# Reading a minibinder's interface with RepA

A tryptophan on a helix near RepA's C-terminal end is the most distinctive residue of this site, offering a broad ring and a hydrogen-bond donor. RepA, a plasmid replication initiator from Enterobacteriaceae, was the target for a 77-residue minibinder. All structures and binding effects described here were inferred by computation, not observed.

Target sequence: MSLHPFYVQKRTYAGRKYAFRPEKQRLLDAIWPVLVSFSDAGTHTVGMSVSRLAREISPKDSKGKVIPELEVTVSRLSRLLAEQVRFGVLGVSEETLWDRETRQRLPRYVWITPAGWQMLGVDMVKLHEQQQKRLRESEIRQQLIREGVLREDEDISVHAARKSWYLQGRQDA

Starting binder: QDYFSFSSFFDAEIRRAILENFGESLARYYRYLRERAESEEEKESVRNSGIAALRRFFARNGFDSSPYLDYFLSLLD

Computed backbone of the complex, before any changes:
Amino acid sequence: MSLHPFYVQKRTYAGRKYAFRPEKQRLLDAIWPVLVSFSDAGTHTVGMSVSRLAREISPKDSKGKVIPELEVTVSRLSRLLAEQVRFGVLGVSEETLWDRETRQRLPRYVWITPAGWQMLGVDMVKLHEQQQKRLRESEIRQQLIREGVLREDEDISVHAARKSWYLQGRQDA
Amino acid sequence: QDYFSFSSFFDAEIRRAILENFGESLARYYRYLRERAESEEEKESVRNSGIAALRRFFARNGFDSSPYLDYFLSLLD
């Protein structure tokens, strides 16, 4: 992943001339299968919090507890993901969302960009076709039609779909 | 908490491409950590954690008995 010519080009364009140190390279390359596995096919939004991702990637002992010396902290992982946003392989919401039930701001949500998917070697035509189908058939779109926000023949924008999908996922969790 | 209940799954072709291209990266991460561990106890813990992570990753993607899983598990040695 991080050695892919397309990724190296994005990294270099963003101002990082040198390759990552081996530990960072291995960690970075390991998080992508996890991010993709928790991604929504319609919105490409990652359905895993940074806290959960940090636990998923941190090695665990026989009792299922994170090995302290090998912990990938939320802070470290957040910085790593912010770097991927800077490189243009991840997108991030521009604003935090207010959760009326808990009366607090929710974390920003992230998605895999077309550039991110391309370096993963997926069929971009099939990816796009699947995305369009899922958005048109989505319960999120139907809900907005019922609420009068969309007409019955109107497509949902990817931006609106990501926001609604994220909010629904947190309520269902 | 698990966000799986609201995610749309990709079709099998895209999931297979992900597993074929990037499952190795997860294995190489745990191998790197195992190689750098200071004690034999920690090395074994890291190896077992890597086995569990690969099995969980493949099970989520519907490939519990894949030859790719067996290959990636072999990389932990």
């Amino acid at each position: 992943m991080s050695l892919h010519p397309f990724y190296v080009q994005k990294r270099t364009y963003a101002g990082r001339k040198y390759a990552f140190r081996p530990e960072k390279q291995r960690l970075l390359d390991a998080i992508w299968p996890v991010l993709v596995s928790f991604s929504d096919a319609g919105t490409h939004t990652v359905g895993m919090s940074v806290s959960r991702l940090a636990r998923e990637i941190s090695p665990k002992d026989s009792k299922g507890k994170v090995i302290p010396e090998l912990e990938v902290t939320v802070s470290r992982l957040s910085r790593l993901l912010a770097e991927q946003v800077r490189f243009g392989v991840l997108g991030v919401s521009e604003e935090t969302l207010w959760d009326r039930e808990t009366r607090q701001r929710l974390p920003r949500y992230v998605w895999i960009t077309p550039a991110g998917w391309q370096m993963l070697g997926v069929d971009m035509v099939k990816l796009h076709e699947q995305q369009q189908k899922r958005l048109r058939e989505s319960e999120i779109r139907q809900q907005l039609i019922r609420e009068g926000v969309l007409r019955e023949d109107e497509d949902i924008s990817v931006h609106a779909a990501r926001k609604s999908w994220y909010l629904q996922g947190r309520q269902d969790a | 908490q698990d966000y799986f209940s609201f995610s749309s799954f990709f079709d099998a072709e895209i999931r297979r491409a992900i597993l074929e291209n990037f499952g190795e990266s997860l294995a190489r991460y745990y191998r790197y950590l195992r190689e750098r561990a200071e004690s034999e106890e920690e090395k074994e813990s890291v190896r077992n954690s890597g086995i569990a992570a690969l099995r969980r990753f493949f099970a989520r993607n519907g490939f519990d008995s894949s030859p790719y899983l067996d290959y990636f598990l072999s990389l932990l040695d």

Each trial mutated the baseline, the best binder so far.

## The N-terminal loop and nearby helices

In trial 1, the binding prediction for serine 7 to asparagine with serine 49 to alanine was no change. The loop's Asn7 packed against target Asp40 and hydrogen-bonded to Trp165, both only grazed before. On the second helix, Ala49 gave up serine's hydrogen bond to the backbone of target Lys60. Gain and loss may have cancelled, and neither mutation was kept.

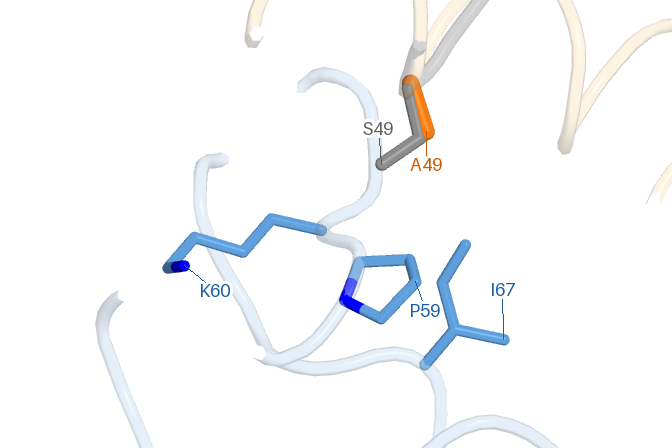
Serine 49 to alanine near Pro59, Lys60 and Ile67, with the old side chain gray, the new one orange and target residues blue. Dashes in these pictures mark polar contacts in a single prediction; the text counts only contacts that most of the models share.

Trial 2 changed phenylalanine 6 to tyrosine and aspartate 11 to proline, and the expected effect on affinity was detrimental. Tyr6 merely brushed target Trp165, where phenylalanine had packed and hydrogen-bonded. Pro11 lost aspartate's hydrogen bonds to target Gln130, and the loop's backbone bonds to Asp40, Ala41 and Arg134 disappeared. Proline, rigid and lacking an amide hydrogen, may have distorted the loop.

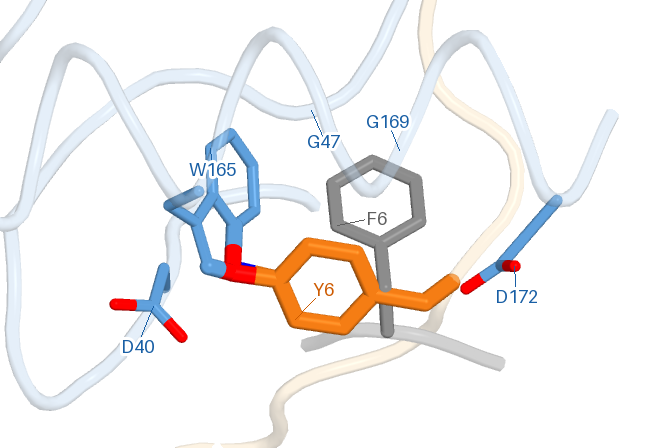
Phenylalanine 6 to tyrosine, with target Asp40, Trp165 and Asp172.

Introduced into the baseline in trial 3, phenylalanine 10 to valine and isoleucine 14 to leucine produced a predicted loss in binding. Phe10 had filled a pocket of target Ser39, Ala41, His44, Trp117, Leu127 and Gln130, whereas valine made no lasting contact. Leu14, on the first helix, kept target Leu127 and added Val122, so the emptied pocket seemed the likelier cause.

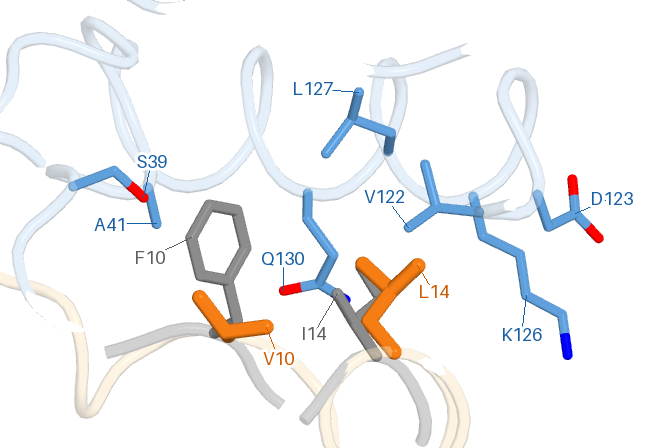
Phenylalanine 10 to valine and isoleucine 14 to leucine, with target Ser39, Ala41, Val122 and Leu127.

## The helical face

If tested, trial 4's phenylalanine 9 to leucine with phenylalanine 22 to leucine was expected to come out ahead of the baseline. Leu9 preserved the loop's backbone bond to target Arg134. On the first helix, Leu22 retained target Pro33 and Leu120 and traded Met1 for Val36, perhaps fitting this hydrophobic patch better than a flat ring. Both mutations were carried forward, their separate contributions unknown.

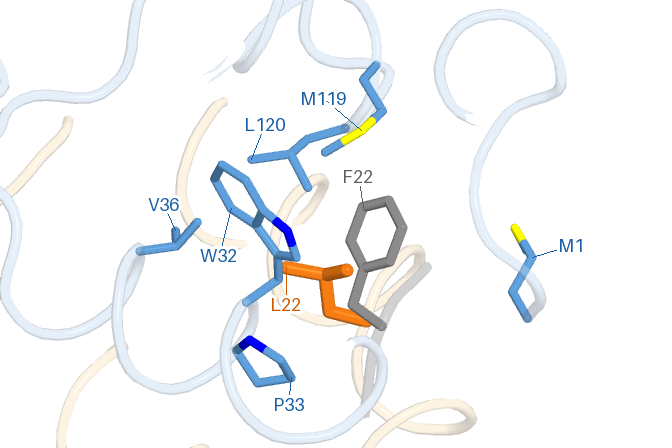
Phenylalanine 22 to leucine among target Met1, Pro33, Val36 and Leu120.

Computationally, trial 5's binder, carrying serine 49 to asparagine and asparagine 61 to histidine, bound favorably compared with the baseline. Both second-helix positions kept their hydrogen bonds, Asn49 to the backbone of target Lys60 and His61 to target Ser37. These unchanged contacts did not explain the gain, although binder Arg36 newly reached target Leu70. Both mutations joined the baseline.

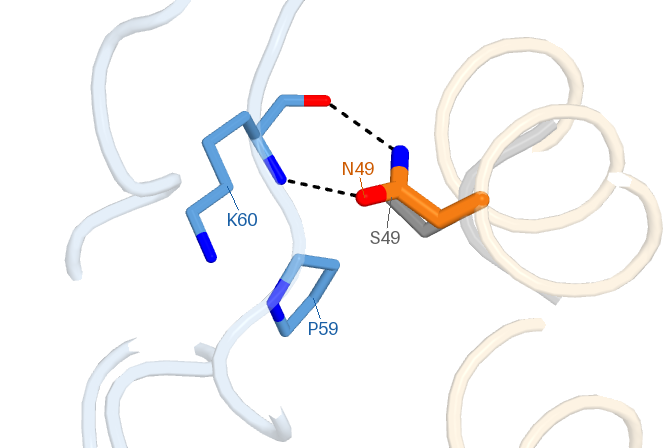
Serine 49 to asparagine beside target Pro59 and Lys60.

## The N-terminal tip and the helix contacts

In trial 6, aspartate 2 to proline and tyrosine 3 to histidine probably left the modelled binding just as tight. Position 2 lost a faint contact with target Arg52, and position 3 exchanged packing on Phe38 for a glancing touch of Ala173. The tip appeared to contribute little, and the baseline stood.

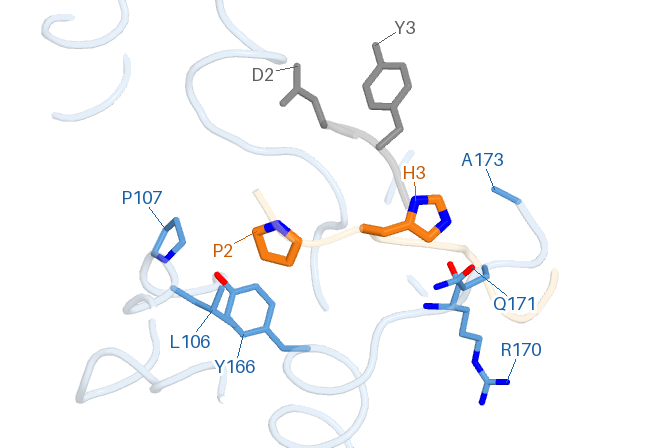
Aspartate 2 to proline and tyrosine 3 to histidine near target Arg170 and Ala173, with the old binder laid onto the new pose.

For trial 7, tyrosine 32 to arginine with arginine 56 to tyrosine, the prediction was a large loss. On the first helix, Arg32 let go of target Glu23 and remained against Arg26, a like charge. On the second, Tyr56 packed on target Phe38 but forfeited arginine's salt bridge to Glu56. Either electrostatic change could have been costly.

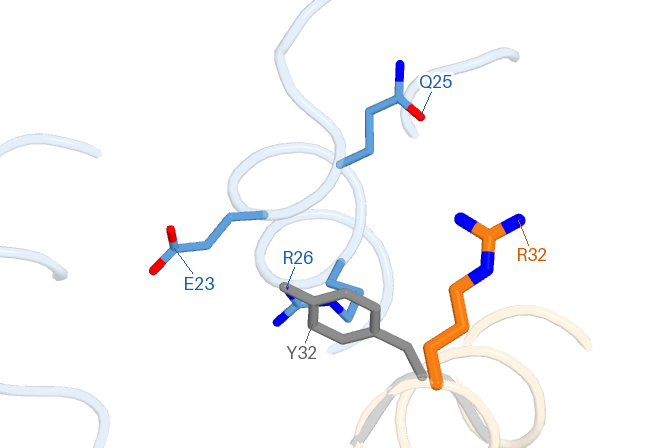
Tyrosine 32 to arginine beside target Glu23 and Arg26.

Trial 8 changed asparagine 21 to histidine and leucine 22 to asparagine, with a strongly detrimental predicted effect on affinity. His21 rested on target Gly121, and Asn22 took over its neighbor's hydrogen bond to the backbone of target Leu120. However, of leucine's packing on Met1, Trp32, Pro33, Val36 and Leu120, only Pro33 remained. A polar amide probably suited this greasy surface poorly.

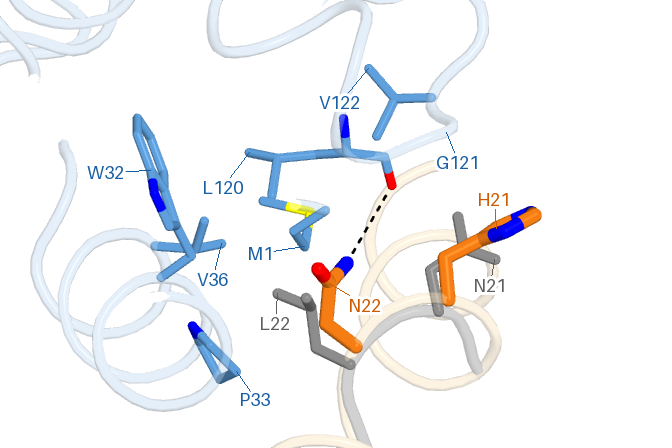
Leucine 22 to asparagine and asparagine 21 to histidine, with target Pro33, Val36, Leu120 and Gly121.

Placed in the baseline in trial 9, aspartate 2 to proline and phenylalanine 57 to leucine produced a large computed loss in binding. Pro2 only skimmed target Gly47. On the second helix, Leu57 scarcely reached target Pro33, against which phenylalanine had packed. Because Pro2 had been tolerated in trial 6, suspicion fell on the missing ring.

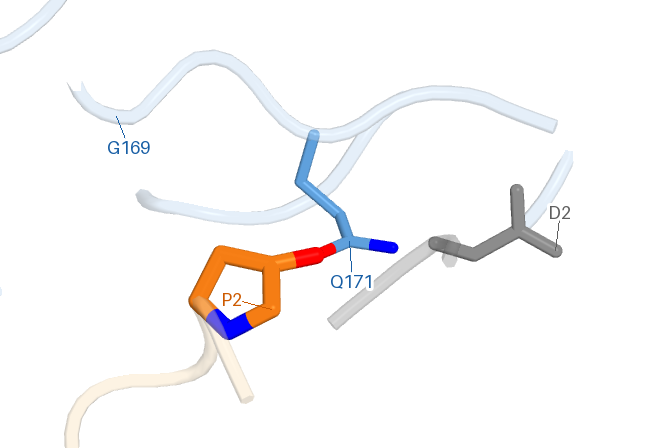
Aspartate 2 to proline near target Gly169 and Gln171, with the old binder laid onto the new pose.

Trial 10, glutamate 13 to serine with tyrosine 29 to valine, was expected to fall far behind the baseline if tested. Both positions lay on the first helix. Glu13 had formed a salt bridge with target Lys126, while Tyr29 had packed on target Arg26, Ala30 and Ile57 and hydrogen-bonded to Ile57's backbone. The shorter residues plausibly lacked that reach, but the mutant's placement was too uncertain to read new contacts.

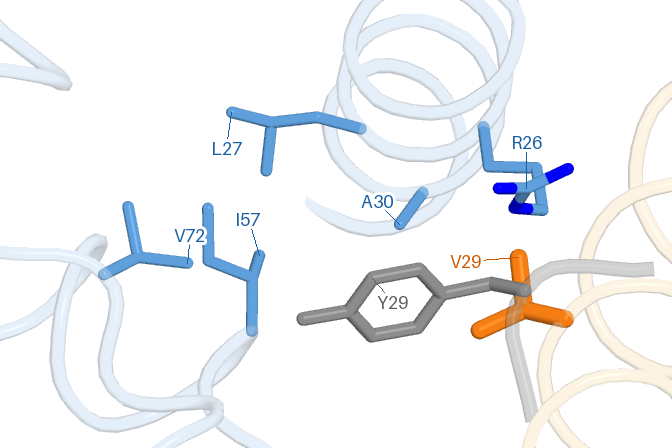
Tyrosine 29 to valine, with target Arg26, Ala30 and Ile57.

## The loop and the first helix

In the calculations for trial 11, the binder carrying phenylalanine 10 to histidine and glutamate 13 to glutamine bound unfavorably compared with the baseline. His10 hydrogen-bonded to target Ser39 and kept Ala41 and Trp117, but lost His44, Leu127 and Gln130. Like valine, it seemed to underfill the pocket. Neutral Gln13 still touched target Lys126 without a salt bridge, so either mutation could have contributed.

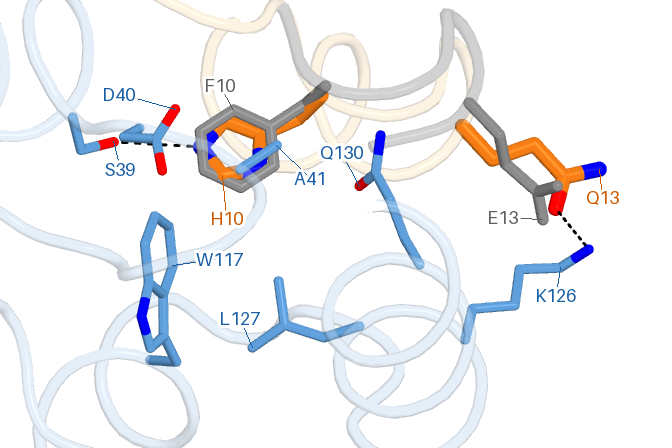
Phenylalanine 10 to histidine and glutamate 13 to glutamine, with target Ser39, Trp117 and Lys126.

In trial 12, aspartate 2 to glutamate and phenylalanine 6 to proline probably left predicted binding about as tight. Neither new residue held a steady contact, so Phe6's packing on target Trp165 appeared dispensable. That pointed toward Pro11 as the problem in trial 2, without proving it. Neither mutation was retained.

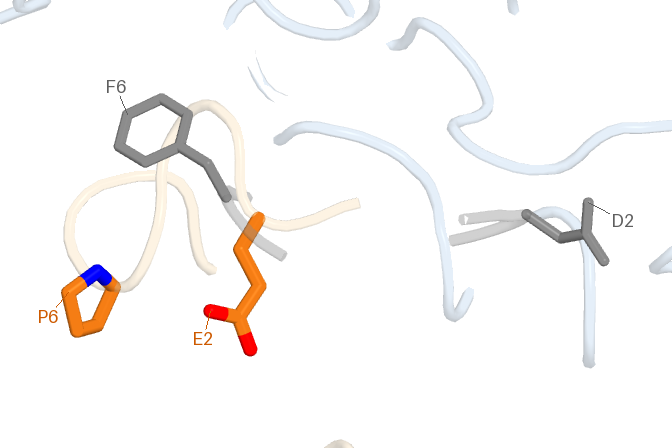
Aspartate 2 to glutamate and phenylalanine 6 to proline, with the old binder laid onto the new pose and no target residue close enough to draw.

The binding prediction for trial 13, aspartate 2 to asparagine with serine 5 to tryptophan, was no change. Asn2 found no regular partner, and Trp5 only grazed target Trp165, as serine had grazed Asp172. Extra bulk without close packing apparently added nothing, and the baseline remained.

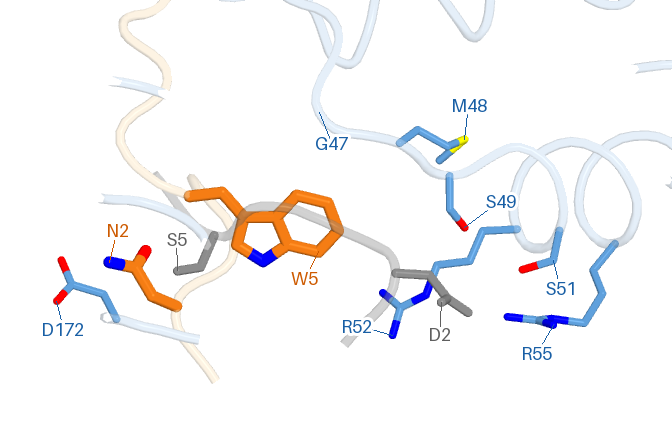
Serine 5 to tryptophan and aspartate 2 to asparagine, with target Gly47, Arg52 and Asp172.

Trial 14 changed isoleucine 14 to aspartate and leucine 22 to threonine, and the modelled effect on affinity was severely detrimental. Asp14 gained a salt bridge to target Lys126 but abandoned Val122 and Leu127. Thr22, like asparagine earlier, packed only on target Pro33. The new charge pair seemingly could not repay the lost hydrophobic contact.

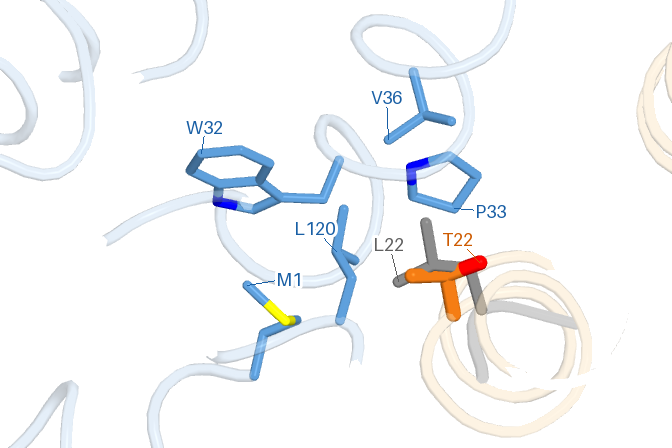
Leucine 22 to threonine among target Trp32, Pro33, Val36 and Leu120.

Introduced in trial 15, leucine 26 to phenylalanine and glutamate 38 to asparagine lowered predicted binding relative to the baseline. Phe26 extended the first helix's packing from target Pro33 to Ala30 and Val34. In the loop between the helices, Asn38 replaced a like-charge approach to target Glu69 with a hydrogen bond. These apparently helpful contacts left the loss unexplained.

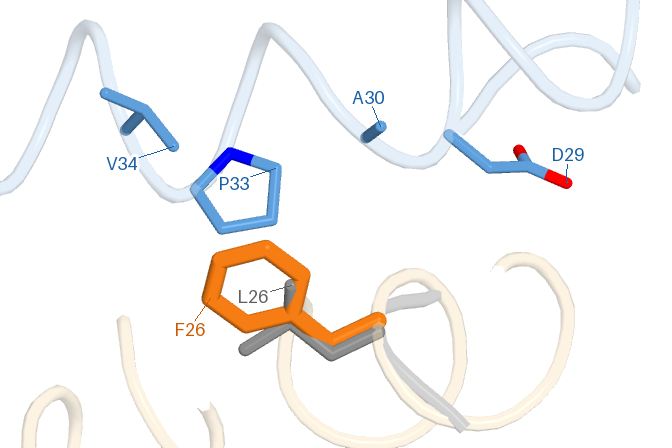
Leucine 26 to phenylalanine beside target Ala30, Pro33 and Val34.

## What RepA wants from a binder

The best design came from trial 5, carrying Leu9, Leu22, Asn49 and His61. It was predicted to bind far better than the starting binder, with a confidently modelled interface.

Final binder: QDYFSFSSLFDAEIRRAILENLGESLARYYRYLRERAESEEEKESVRNNGIAALRRFFARHGFDSSPYLDYFLSLLD

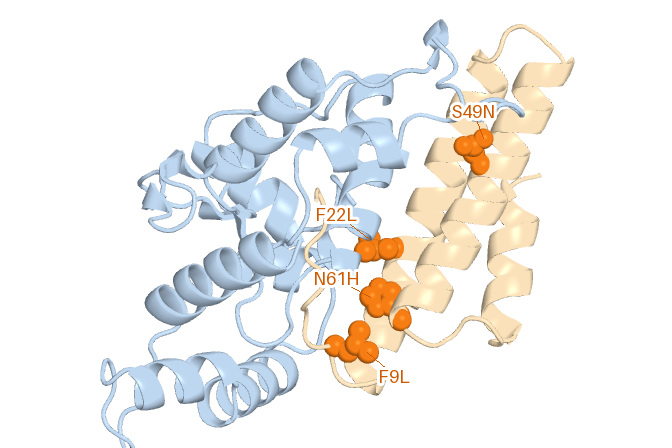
The final complex, with the target pale blue, the binder pale orange and side chains that differ from the start as orange spheres.

Although the mutations came in pairs, the predictions favored a hydrophobic center: phenylalanine at binder position 10 in the target's Trp117 pocket, an aliphatic residue at 14 against Leu127, and leucine at 22 with phenylalanine at 57 around Pro33. They also favored keeping binder Tyr29 and Tyr32 against target Arg26, salt bridges from binder Glu13 to Lys126 and Arg56 to Glu56, and the polar pair Asn49 and His61.

The sampled tip positions were tolerant, but the loop from 8 to 11 appeared to need its hydrogen bonds. The predictions argued against proline at 11, polar residues at 14 or 22, and shrinking the aromatic anchors at 10, 29 and 57.